Biochemist: The target is a bacterial DUF411 domain-containing protein: MKPISRRQFAIGAALLPLVSGTGLAQTALPKMTVSKDPSCGCCGAWVTYLQDDGFVVETIEAVDMERVKAALGVPQPLWSCHTAEIGGYVIEGHVPAPIIRRLLRERPAFTGLAVAGMPMSAPGMDVPGARDTYEVAAFKGATQQPYARFQGRREIAG

The starting minibinder is: DDDFFDRWNRGAREYMYRLFDAMFPREFRYFYRRYGGSRNFFRDFYRYLSRRDRRELRRYMRRRGGEIAWRFRHDYGVRFDPRWFLRN

Predicted starting complex, target first:
Amino acid sequence: MKPISRRQFAIGAALLPLVSGTGLAQTALPKMTVSKDPSCGCCGAWVTYLQDDGFVVETIEAVDMERVKAALGVPQPLWSCHTAEIGGYVIEGHVPAPIIRRLLRERPAFTGLAVAGMPMSAPGMDVPGARDTYEVAAFKGATQQPYARFQGRREIAG
Amino acid sequence: DDDFFDRWNRGAREYMYRLFDAMFPREFRYFYRRYGGSRNFFRDFYRYLSRRDRRELRRYMRRRGGEIAWRFRHDYGVRFDPRWFLRN
Repeated sequence: MKPISRRQFAIGAALLPLVSGTGLAQTALPKMTVSKDPSCGCCGAWVTYLQDDGFVVETIEAVDMERVKAALGVPQPLWSCHTAEIGGYVIEGHVPAPIIRRLLRERPAFTGLAVAGMPMSAPGMDVPGARDTYEVAAFKGATQQPYARFQGRREIAG
Repeated sequence: DDDFFDRWNRGAREYMYRLFDAMFPREFRYFYRRYGGSRNFFRDFYRYLSRRDRRELRRYMRRRGGEIAWRFRHDYGVRFDPRWFLRN
């Protein structure tokens, strides 16, 4: 299977830091593209959360989300209801904005970040009263490792 | 409709226990201690909730039910139609 879209993201990611670095407003974020199943209402709240945080988000409806995830190299154990691309990175599931911003700033040599299992406190799930903690995993190929931990929208030590 | 809750297997039931414990902790703890594990637990708990609590649950399901449906299908192999809460 061909890795179809990663090269497209790499081209787009190279452009952004050039203009915004000198003494005015913050550097503009790259546009995020979110792929979702059209028959499911999933990810809408996560997209709104990111827009409120200042991201520019375009949603694309995909008939076969499993094909999208496979093409973008998301390992099956990390799969969630939506898959996003931003700045040459893949973002799988309900990933909090602060860690996406850190990823884009530091640009580590990973394919992307994921939050597996749709934790009840994660942004976009927002189960009232939920206090569970969850891991943000970094992945590259089939390899994954802990990248950050969160409770709700707040990063926590550990 | 009457069997909406009956289709949930162990994983789906445990997920929903946690969800209701988070959303309605006082009501859930009281009801679970008395009726936890019963075949009709979820149907009876839904009827036990106040009108206000059911309205809150419907609002949540309208907005986030799709994510739950995806997890039910993917992780538990169970269909979950969140619109059930809008009709009932």

All structures and binding outcomes discussed here are computed, not measured.

Arg71Tyr in the binder: keep or toss?

Structural biologist: Keep; predicted binding improves. On helix 4, tyrosine gives up arginine's hydrogen bond to the target's Gly117 backbone but still rests against Gly117 and Met118, an uncharged patch that may suit a ring better. Binder Tyr15 also gains a hydrogen bond to the Met118 backbone. This becomes the template, the design that further mutations build on.

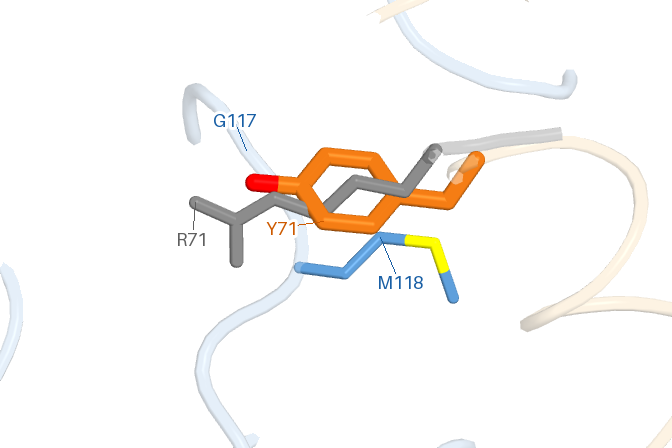
Arg71Tyr beside target Gly117 and Met118, with the old side chain gray, the new one orange and target residues blue. Dashes in these pictures mark polar contacts in a single prediction; only those that persist from model to model count as bonds in the text.

Biochemist: How does Trp70Asn bind compared with the template?

Structural biologist: More weakly, in the prediction. Tryptophan lies against target Asp37, Ser80 and Cys81 and hydrogen-bonds to Asp37, whereas asparagine meets only Cys40. The small amide probably cannot replace the broad ring, so Trp70 stays.

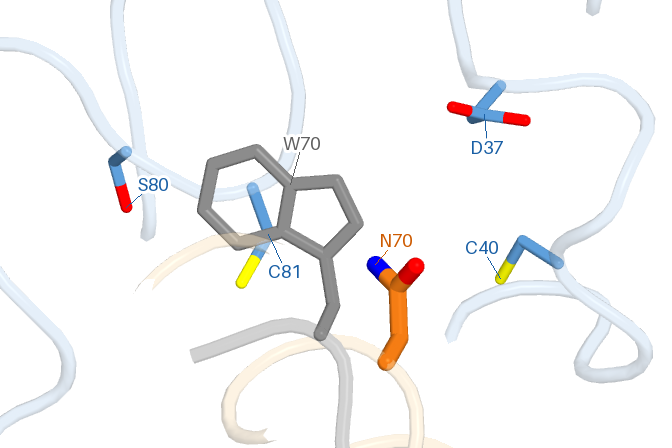
Trp70Asn with target Asp37, Cys40, Ser80 and Cys81.

Biochemist: Is the binder improved by Leu19Phe + Asp21Glu?

Structural biologist: It is predicted to be, and both join the template. On helix 1, phenylalanine touches target Met120 and Val127 as leucine does, perhaps filling that hydrophobic space better. Position 21 has no lasting target contact either way, though this design cannot separate the mutations.

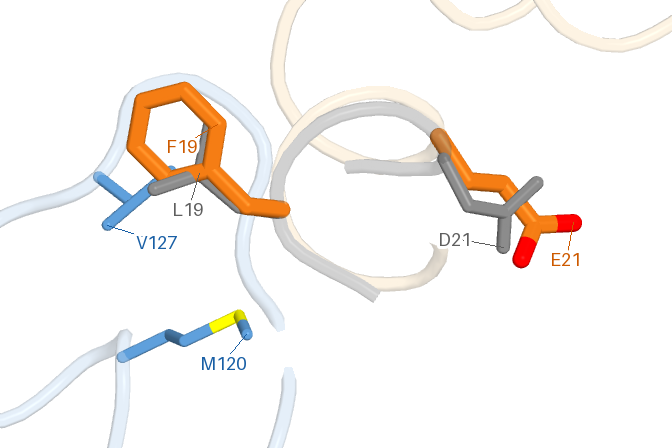
Leu19Phe + Asp21Glu with target Met120 and Val127.

Biochemist: Which way does Glu67Arg shift affinity?

Structural biologist: Neither; computed affinity is about the same, so the template stands. Both residues touch target Cys42 and Met125. Arginine trades a hydrogen bond to the target's Cys43 backbone for bonds to His82, His94 and the Cys42 backbone. Losses elsewhere, including binder Met23's backbone bond to target Pro128, may offset the gains.

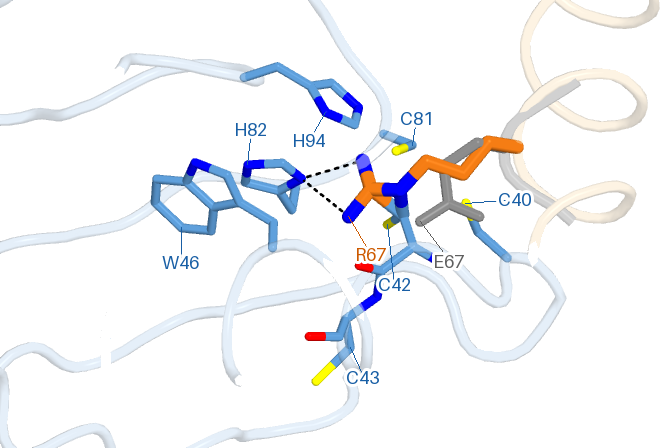
Glu67Arg with target Cys42, Cys43, His82 and His94.

Biochemist: What is your verdict on Arg7Asp + Met23Arg + Arg64Asn?

Structural biologist: Unfavourable; predicted binding falls sharply. Binder Arg64 forms a salt bridge with target Asp126 and hydrogen-bonds to the Gly124 and Met125 backbone, while the shorter, neutral asparagine hardly reaches that loop. Binder position 23 also loses its backbone bond to target Pro128, and position 7 is off the interface. I suspect Arg64Asn most, but it is not isolated.

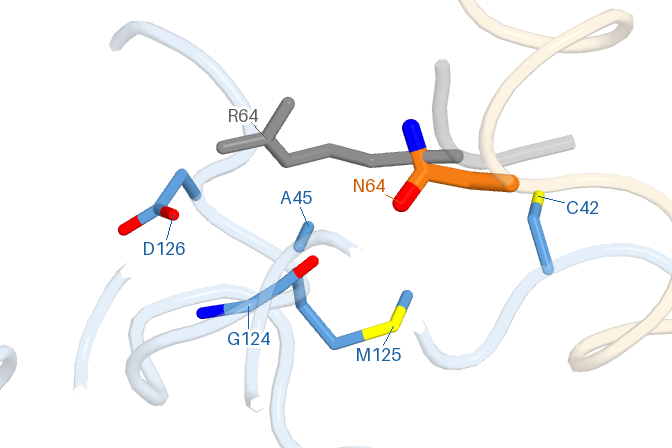
Arg64Asn with target Ala45, Gly124, Met125 and Asp126.

Biochemist: With Arg18His + Met23Phe, is binding tightened or loosened?

Structural biologist: Loosened, by the look of the model. Histidine keeps the contact with target Met120, and phenylalanine keeps both the packing and the backbone bond with target Pro128. Binder Arg64 no longer nestles against target Gly124, but the contacts do not really explain the drop.

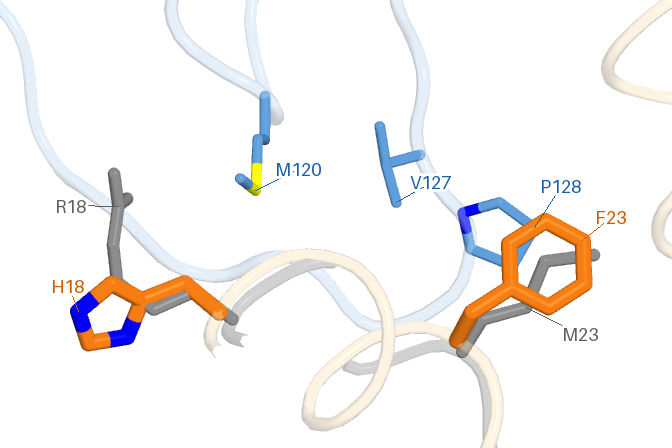
Arg18His + Met23Phe with target Met120, Val127 and Pro128.

Biochemist: Met23Phe + Glu67Asp + Arg79Pro: keep or toss?

Structural biologist: Keep; modelled binding improves, and all three enter the template. Phenylalanine now reaches target Val127 as well as Pro128. Aspartate retains glutamate's contacts, adds target His94 and Met118, and hydrogen-bonds to His94, so the shorter acid may fit better. Binder position 79, in a loop, makes no stable target contact. Met23Phe also appears in the previous, weaker design, so its effect may depend on the accompanying mutations.

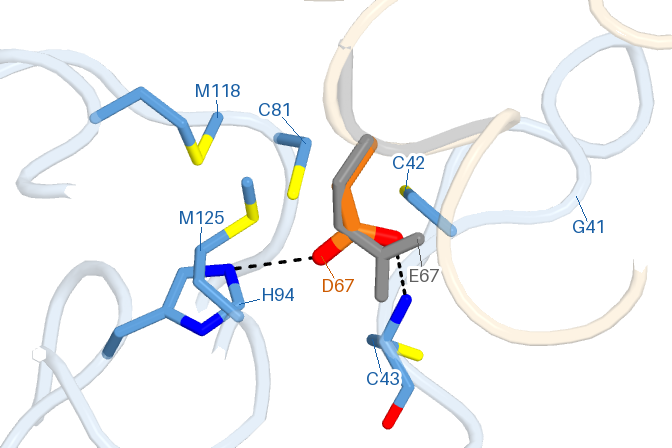
Glu67Asp with target Cys42, Cys43, His94, Met118 and Met125.

Biochemist: How does Phe23Met + Tyr71Arg compare with the template?

Structural biologist: It is predicted to bind far more weakly. Both mutations restore starting residues: methionine loses target Val127, and arginine loses target Gly117. Arginine hydrogen-bonds to the target's Met118 backbone, but binder Tyr15 stops doing so. Rings seem to suit these uncharged patches, though each one's share is unclear.

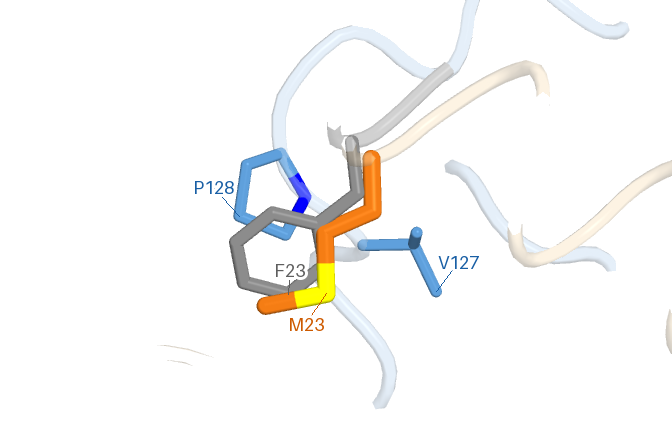
Phe23Met with target Val127 and Pro128.

Biochemist: Does Phe23Leu improve the binder?

Structural biologist: Apparently not; predicted binding worsens. Leucine still touches target Pro128 but loses the backbone bond to it and the contact with Val127. Being hydrophobic seems insufficient; the larger ring may hold the two backbones in position to pair.

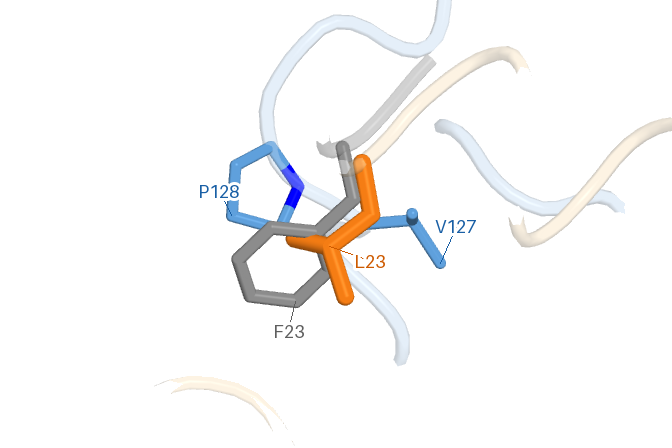
Phe23Leu with target Val127 and Pro128.

Biochemist: In which direction does Phe23Met + Asp67Glu + Asp75Arg move affinity?

Structural biologist: Downward, the model suggests. Methionine loses target Val127 and the Pro128 backbone bond. Glutamate keeps the hydrogen bonds to target Cys43 and His94, but leans on Cys81 instead of His94 and Met118. Binder position 75 has no persistent contact, so poorer packing at 23 and 67 is a plausible cause.

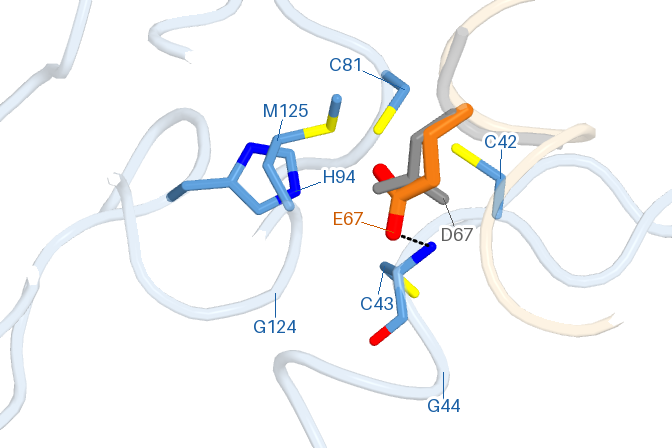
Asp67Glu with target Cys42, Cys43, Cys81, His94 and Met125.

Biochemist: What verdict would you give Tyr15Ala + Phe19Leu + Tyr60Arg?

Structural biologist: Strongly unfavourable for predicted binding, and the binder cannot be placed reliably, so its new contacts are unknown. In the template, these three rings together cover target Met120, Met125, Val127 and Pro128, and the tyrosines hydrogen-bond to the target backbone. Removing them probably strips away much of the hydrophobic interface.

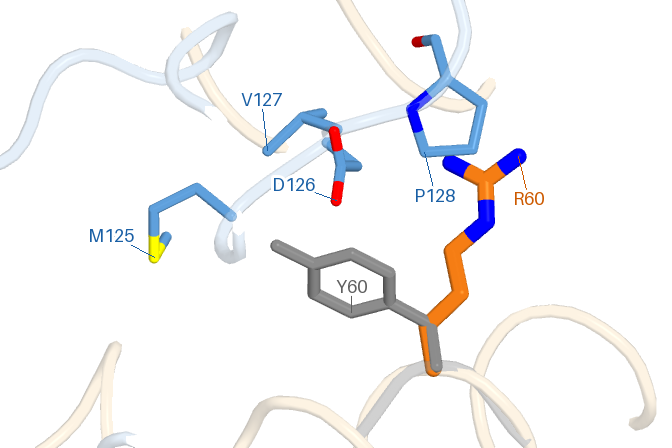
Tyr60Arg, laid onto the template's pose, with target Met125, Asp126, Val127 and Pro128.

Biochemist: Does Phe23Thr + Tyr60Trp + Tyr71Pro tighten or loosen binding?

Structural biologist: It loosens it greatly, in the prediction. Threonine only grazes target Val127 and Pro128. Tryptophan, lacking tyrosine's hydroxyl, loses the bond to the target's Met125 backbone and touches only Pro128. Proline keeps target Met118 but loses Gly117, and may distort helix 4. Binder Arg64's salt bridge disappears too.

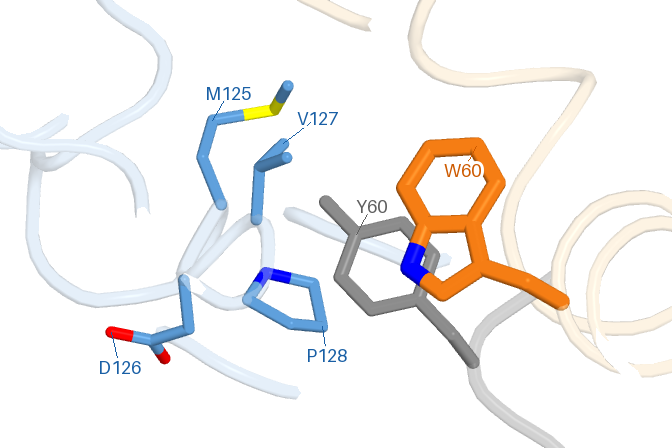
Tyr60Trp with target Met125, Asp126, Val127 and Pro128.

Biochemist: Arg18Ile + Phe19Pro + Tyr71Lys: keep or toss?

Structural biologist: Toss; computed binding is far worse, with no trustworthy placement to read contacts from. Proline removes the ring that meets target Met120 and Val127 and may kink helix 1, where Arg18 also touches Met120. Lysine would bring a charge to target Gly117 and Met118. Any of the three could contribute.

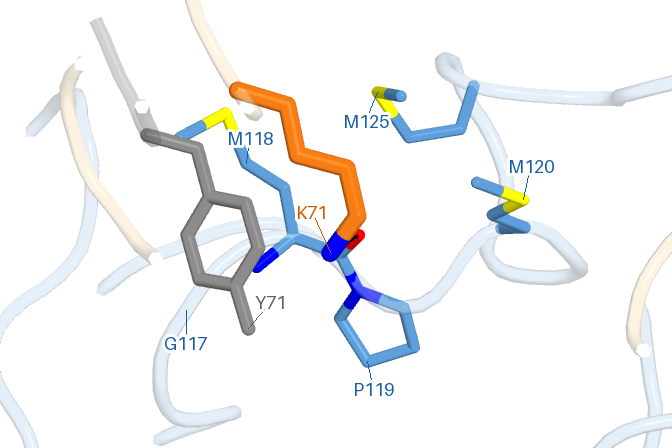
Tyr71Lys with target Gly117, Met118, Pro119 and Met120.

Biochemist: How does Phe19Leu alone compare with the template?

Structural biologist: Its predicted binding is far weaker. Leucine touches the same target residues, Met120 and Val127, so the contacts alone do not explain the size of the drop; the ring presumably fits more snugly. Since binder Glu21 remains, this points to Phe19 as the source of that pair's earlier gain.

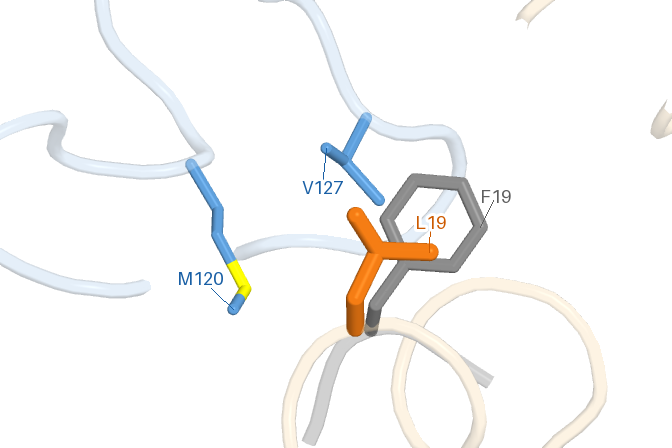
Phe19Leu with target Met120 and Val127.

Biochemist: Is the binder improved by Tyr15Ile + Tyr60Leu + Arg64Gln?

Structural biologist: It appears not; modelled binding worsens greatly, and no dependable complex emerges. Isoleucine and leucine lack the hydroxyls for bonding to the target's Met118 and Met125 backbone, and glutamine cannot form the salt bridge with target Asp126. Those combined losses are the likely reason.

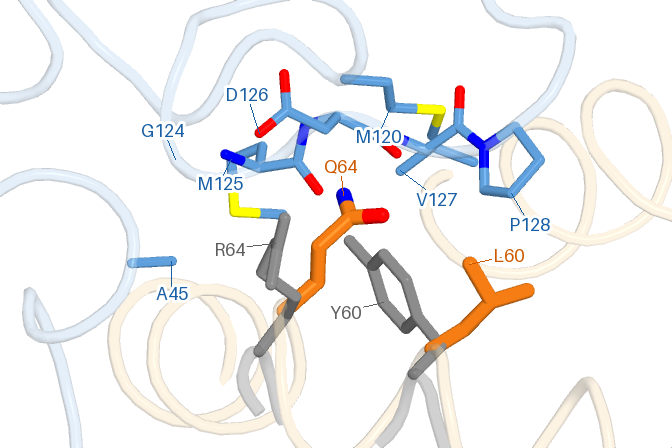
Tyr60Leu + Arg64Gln, laid onto the template's pose, with target Gly124, Met125, Asp126 and Val127.

Biochemist: Which design is best overall?

Structural biologist: The one carrying Leu19Phe + Asp21Glu + Met23Phe + Glu67Asp + Arg71Tyr + Arg79Pro. It is predicted to bind far better than the start, with a confidently modelled interface: DDDFFDRWNRGAREYMYRFFEAFFPREFRYFYRRYGGSRNFFRDFYRYLSRRDRRELRRYMRRRGGDIAWYFRHDYGVPFDPRWFLRN

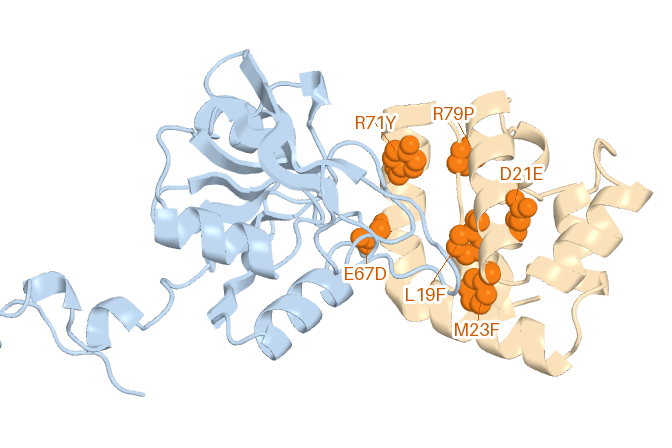
The final complex, with the target pale blue, the binder pale orange and side chains that differ from the start as orange spheres.

Biochemist: What does this target want from a binder?

Structural biologist: The predictions favour aromatic rings laid against its loops, supported by hydrogen bonds to its backbone. On binder helix 1, that means Tyr15 at target Met118 and Met120, Phe19 across Met120 and Val127, and Phe23 on Val127 and Pro128.

On binder helix 4, they favour Tyr60 bonding to target Met125, a long, positive Arg64 at Asp126, a broad Trp70 over Ser80 and Cys81, and Tyr71 on Gly117 and Met118. A short acid at binder position 67 appears to suit target Cys43 and His94, though arginine does about as well there as glutamate.

They disfavour leucine at binder positions 19 and 23, asparagine at 70 and arginine at 71. Combined mutations also argue against prolines within these helices and against replacing Tyr15, Tyr60 or Arg64.